Recognition of Sporulation Protein YabP by a Nanobody

Target, sporulation protein YabP from Bacillota (possibly a single domain of it): MNDDLANLGQNIILEDRSKLSISGVEQVDNFNENTISLGTVRGGITIKGEDLNISKLNLEDGNVIIDGTINSITYINKEATGGKGGGFLGKMFK

Starting nanobody: QVQLVESGGGSVQAGGSLRLSCAASGTISSFDGMGWFRQAPGKEREGVAALLTAFDYTYYADSVKGRFTVSLDNAKNTVYLQMNSLKPEDTALYYCAALELVTRGGFYQFEPAYWGQGTQVTVSA

The site combined the target's strand residues Asn30, Phe31, Asn32, Thr35, Ile54, Leu57 and Asn58 with loop residues Glu33, Leu59, Glu60 and much of the stretch from Gly87 to Phe93. The nanobody met it with CDR2, CDR3 and part of its framework. Numbering runs sequentially along each chain and follows no antibody scheme.

All structures and outcomes here were computed, and none was confirmed by experiment. Each mutant was made from the best design so far, the incumbent, and compared with it.

(1) Binder Tyr57, in CDR2, lay against target Leu57, Asn58 and Leu59. Changing it to Arg yielded a binder predicted to grip less firmly than the incumbent. The complex could not be modelled with confidence. A flexible, charged chain was probably a poor substitute for a ring between leucines.

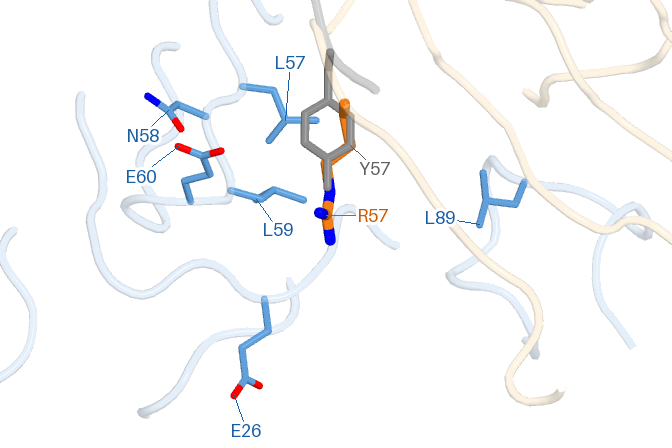
Tyr57 to Arg beside target Leu57, Asn58 and Leu59, with the old side chain gray, the new one orange and target residues blue. These views use one predicted model apiece and draw its polar contacts as dashes; the text follows the consensus of the predictions, so the two can differ.

(2) Binder Phe110, in CDR3, touched target Phe88, Leu89 and Met92, and was changed to Trp. Seemingly, the mutant's predicted affinity was lower than the incumbent's. Its placement was uncertain, but the larger indole may have fitted this hydrophobic patch poorly.

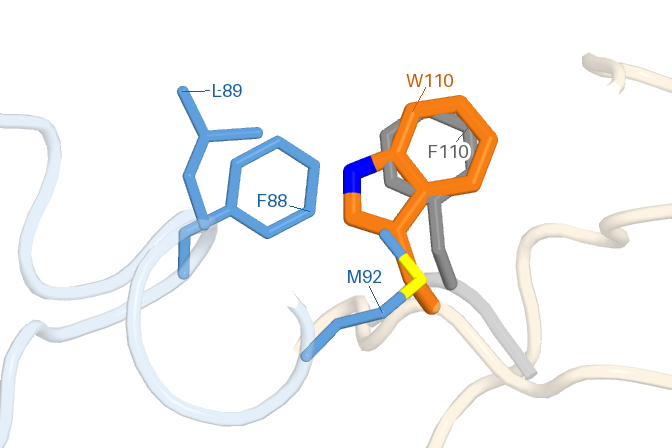
Phe110 to Trp near target Phe88, Leu89 and Met92.

(3) Binder Gly106 and Tyr108, in CDR3, both became Glu. The glycine's backbone had hydrogen-bonded to target Asn32, while the tyrosine had paired backbones with target Phe31 and touched Phe31 and Asn32. The predicted binding call was a large loss. No reliable arrangement emerged. Losing the ring and bringing acids near target Glu33 could both have contributed.

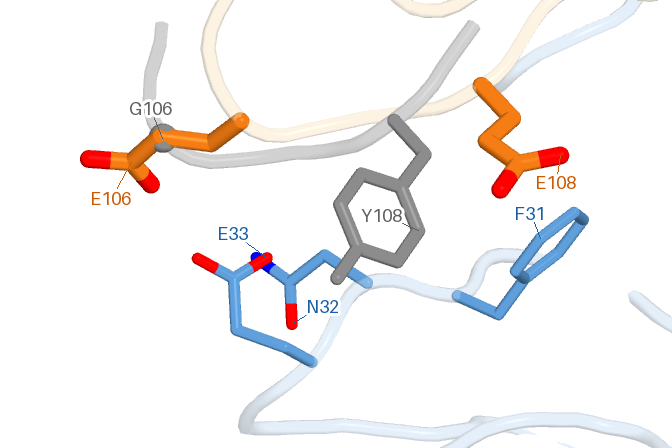
Gly106 to Glu and Tyr108 to Glu near target Phe31, Asn32 and Glu33.

(4) In CDR2, binder Ala50, which touched target Phe93, became Leu, and Phe55, which touched target Phe31, Ile54, Leu57 and Phe88, became Tyr. Carrying these changes, the modelled complex appeared more stable, and the mutant became the incumbent. Leu50 reached Met92 as well as Phe93, while Tyr55 kept its neighbours except Phe31. Binder framework residues Phe37 and Gly47 shifted from target Phe93 to Met92. The target's loop seemed to have resettled, though neither change could be credited alone.

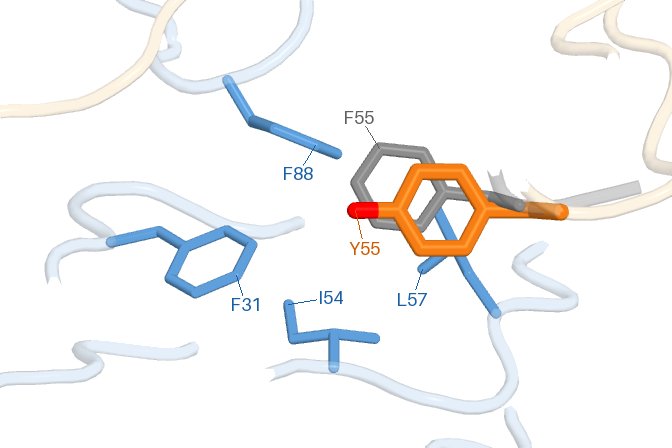
Phe55 to Tyr among target Phe31, Ile54, Leu57 and Phe88.

(5) Binder Tyr57 became Val and Phe110 became Pro. In the incumbent, the tyrosine lay along target Leu57 to Leu59 and hydrogen-bonded to the Leu59 backbone, and the phenylalanine met target Phe88 through both packing and a backbone hydrogen bond. The pair was predicted to render the binder less potent. Val57 touched target Leu57 and Leu89, Pro110 touched Phe88 and Met92, and both hydrogen bonds disappeared. This plausibly mattered: valine has no hydroxyl, and proline no backbone NH.

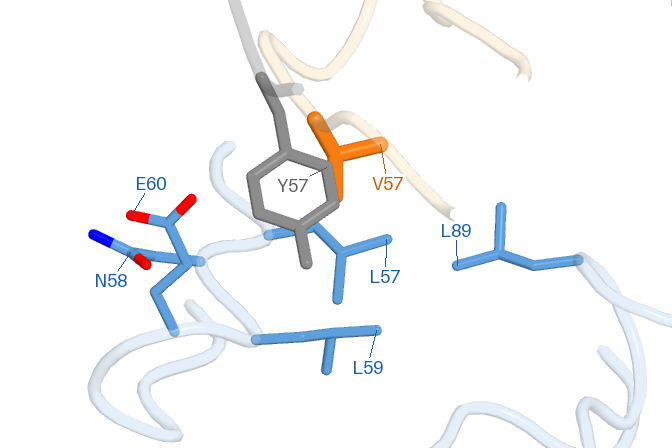
Tyr57 to Val near target Leu57, Asn58, Leu59 and Leu89.

(6) Binder Tyr108, which now touched target Phe31, Asn32 and Phe88 and hydrogen-bonded to Glu33, became Glu. Phe110, resting on target Phe88, became Gln. The resulting binder was predicted to grip far less firmly. Its position remained unresolved; two polar chains presumably could not replace the rings around Phe88.

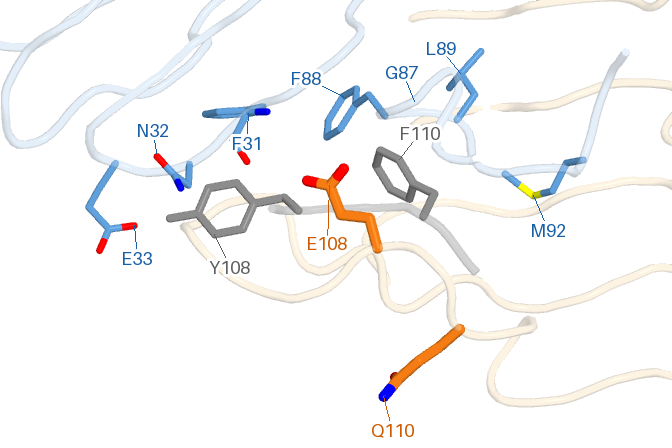
Tyr108 to Glu and Phe110 to Gln, overlaid on the incumbent's pose near target Phe31, Glu33 and Phe88.

(7) Binder Phe107, which covered target Asn30, Phe31, Asn32 and Thr35, became Glu, and Tyr108, its neighbour on that strand, became Arg. Predicted affinity was seemingly far lower than the incumbent's. No dependable model of the complex resulted. Despite its polar side chains, this strand may have suited flat rings better than charges.

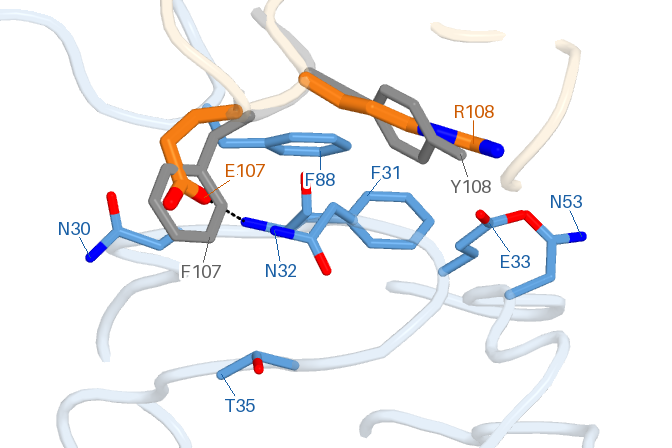
Phe107 to Glu and Tyr108 to Arg near target Asn30, Phe31, Asn32 and Thr35.

(8) Three CDR2 tyrosines changed: Tyr55 to Leu, Tyr57 to Phe and Tyr59 to Leu. They had touched, respectively, target Ile54, Leu57 and Phe88; Leu57 to Leu59; and Leu89 and Phe93. The computed binding call was a loss. Leu55 kept its neighbours and added a backbone bond to target Leu57, Phe57 packed as before without its hydrogen bond, and binder Leu59 exchanged Leu89 for Lys84. Binder Leu101 and Tyr108 left target Phe88. The missing hydroxyl bond and thinner cover on Phe88 were both possible causes.

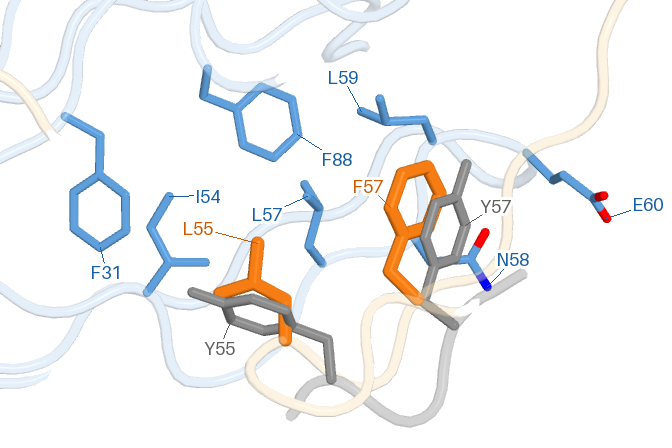
Tyr55 to Leu and Tyr57 to Phe near target Ile54, Leu57, Asn58, Leu59 and Phe88.

(9) In CDR3, binder Glu100 became Lys, Leu101 became Ile and Phe110 became Tyr. The first had no lasting target contact, and the other two touched target Phe88. With these changes the predicted complex appeared more stable, and all three were carried forward. Lys100 stayed clear of the target and Ile101 stayed on Phe88. Tyr110 kept the backbone bond to Phe88 and extended its packing to Leu89 and Met92. That broader coverage was a plausible reason, although no change was isolated.

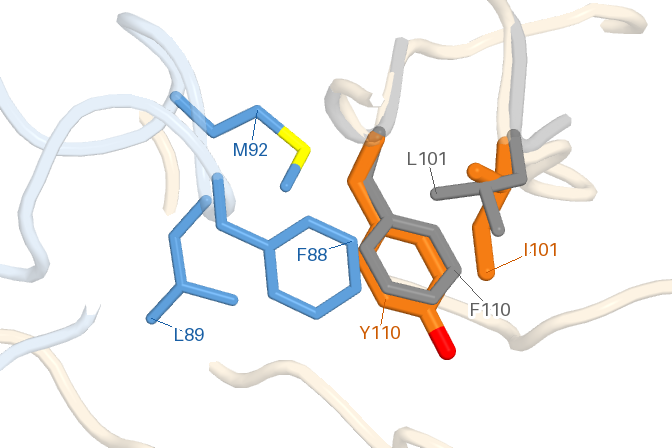
Leu101 to Ile and Phe110 to Tyr near target Phe88, Leu89 and Met92.

(10) Binder Tyr57, now lying along target Asn58 to Glu60 and bonded to the Glu60 backbone, became Trp. Gly106, bonded through its backbone to target Asn32, became Thr. Together they were predicted to make the binder much less potent. The model gave no trustworthy placement. Tryptophan lacks the hydroxyl, and threonine may have resisted a backbone shape open to glycine.

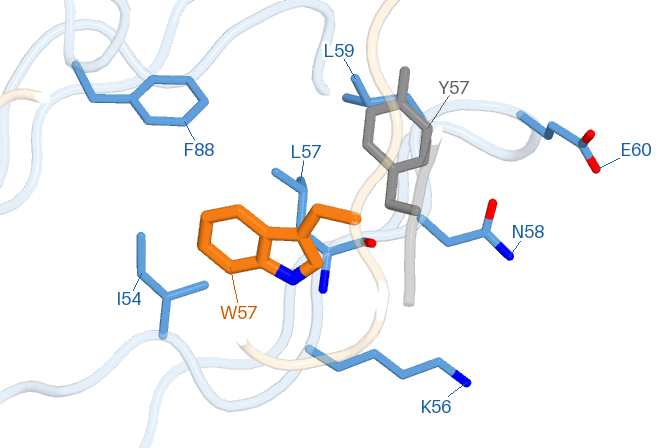
Tyr57 to Trp near target Asn58, Leu59 and Glu60.

(11) Binder Tyr108, in contact with target Phe31, Asn32, Glu33 and Phe88, became Lys. Gln109, which only grazed target Gly87 and Phe88, became Phe. This yielded a far weaker predicted grip. Lys108 kept its backbone bond and packing with Phe31 but lost the other partners, while Phe109 reached target Asn30 and Gly87. Binder Tyr110 also lost target Met92, and Tyr57 lost Leu59. Backbone pairing and a ring next door apparently did not make up for the tyrosine.

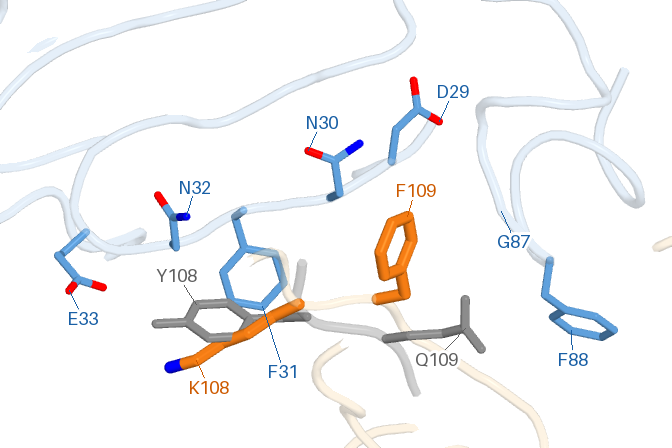
Tyr108 to Lys and Gln109 to Phe near target Asn30, Phe31, Asn32, Gly87 and Phe88.

(12) Binder Leu50, touching target Met92 and Phe93, was returned to Ala. Seemingly, predicted affinity was higher, and this mutant became the incumbent. Ala50 touched only Phe93, and binder Tyr57 no longer packed against target Glu60. The contacts did not explain the gain, though a small residue may have left the target's loop more room. In hindsight, Tyr55 seemed the likelier source of the gain in mutant 4.

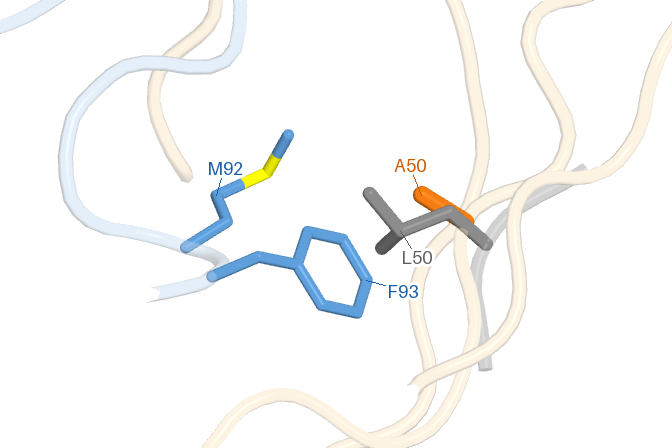
Leu50 to Ala beside target Met92 and Phe93.

(13) Binder Tyr110, which paired backbones with target Phe88 and packed against Phe88, Leu89 and Met92, became Arg. The predicted binding call was a large loss. The chains found no convincing fit, probably because a charge had replaced a ring among hydrophobic residues.

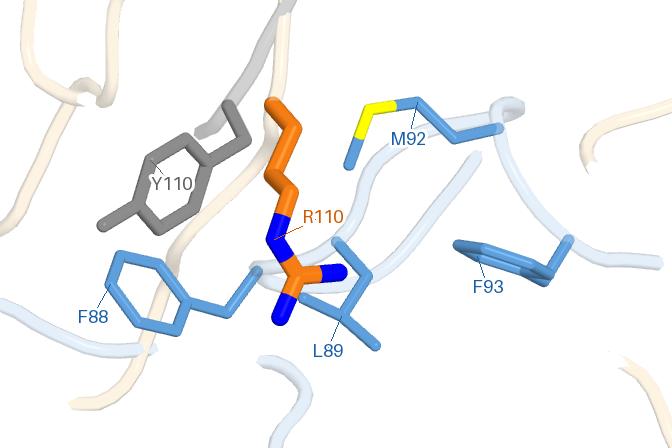
Tyr110 to Arg, overlaid on the incumbent's pose near target Phe88, Leu89 and Met92.

(14) Binder Tyr55 became His, Gly106 became Lys and Tyr110 became Ala. They had met, in turn, target Ile54, Leu57 and Phe88; Asn32; and Phe88, Leu89 and Met92. Carrying all three, the computed complex appeared far less stable. Its geometry was uncertain and the cause could not be apportioned, but Phe88 had been deprived of two tyrosine partners at once.

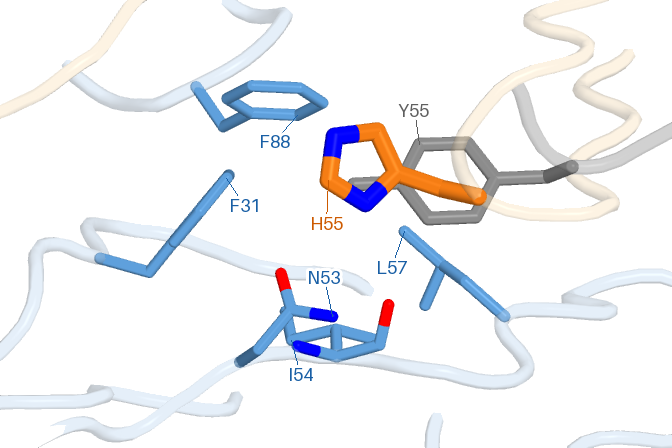
Tyr55 to His near target Ile54, Leu57 and Phe88.

(15) Binder Ala50, against target Phe93, became Glu, and Phe107, spread over target Asn30 to Asn32 and Thr35, became Ala. These changes were expected to leave the binder much less potent. No confident structure was obtained. An acid beside Phe93 and an uncovered strand were each likely to be costly.

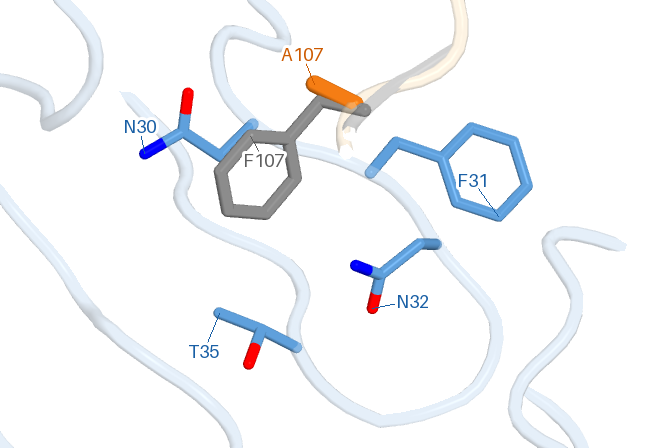
Phe107 to Ala, overlaid on the incumbent's pose near target Asn30, Phe31, Asn32 and Thr35.

(16) Binder Phe107 became Asn, and Tyr108 and Tyr110 both became Phe. The first two had lain along the target strand around Phe31, and both tyrosines had touched target Phe88. The mutant was predicted to grip far less firmly, and it could not be placed reliably. Since earlier incumbents had tolerated Phe110, suspicion fell mainly on positions 107 and 108.

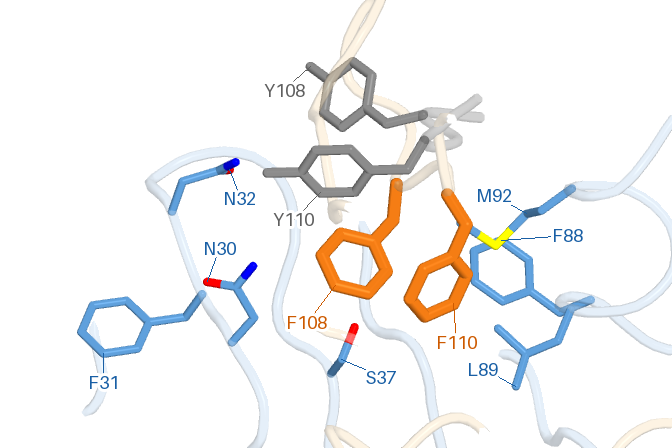
Tyr108 to Phe and Tyr110 to Phe near target Phe31, Asn32, Phe88, Leu89 and Met92.

(17) Binder Phe107, on target Asn30 to Asn32 and Thr35, became Leu, and Tyr108, on target Phe31, Asn32 and Phe88, became Phe. Predicted affinity was seemingly far lower, and the binding arrangement was again unsettled. Hydrophobicity alone appeared insufficient: the flat ring at 107, the hydroxyl at 108, or both seemed to matter.

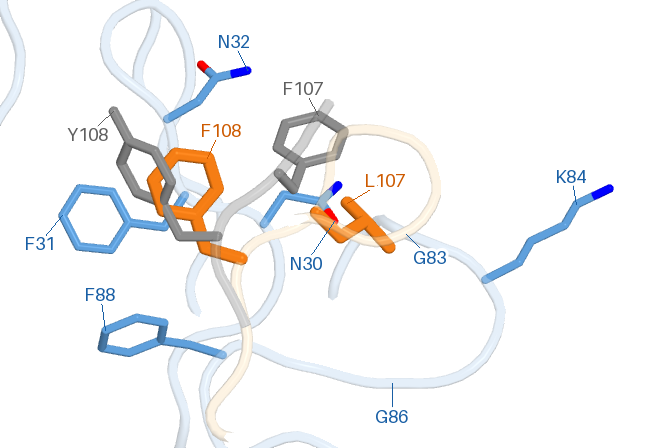
Phe107 to Leu and Tyr108 to Phe, overlaid on the incumbent's pose near target Asn30, Phe31, Asn32 and Phe88.

The best design overall was mutant 12, which differed from the start by Phe55 to Tyr, Glu100 to Lys, Leu101 to Ile and Phe110 to Tyr. It was predicted to bind far better than the starting nanobody, with moderate confidence in the modelled interface.

Final nanobody: QVQLVESGGGSVQAGGSLRLSCAASGTISSFDGMGWFRQAPGKEREGVAALLTAYDYTYYADSVKGRFTVSLDNAKNTVYLQMNSLKPEDTALYYCAALKIVTRGGFYQYEPAYWGQGTQVTVSA

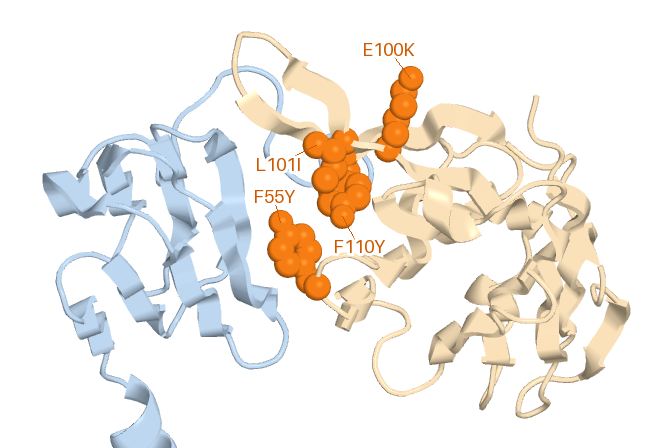
The final complex, with the target pale blue, the binder pale orange and side chains that differ from the start as orange spheres.

Against this target, the predictions favored aromatic side chains supported by backbone hydrogen bonds. Along the target's Asn30 to Asn32 strand, they favored binder Gly106, Phe107 and Tyr108; every mutant altering these fared far worse, although none was changed alone. Around target Phe88, Leu89 and Met92, they favored a six-membered ring at binder position 110, Tyr in the best design, with its backbone free to bond and Ile101 alongside. In CDR2, they favored Tyr55 against target Ile54, Leu57 and Phe88, Tyr57 bonded to the backbone near target Leu59, and a small Ala50 beside target Phe93, which binder Tyr59 also covered. They disfavored charges at these contact positions, Trp or Pro at 110, and the exchange of interface rings for smaller or polar side chains.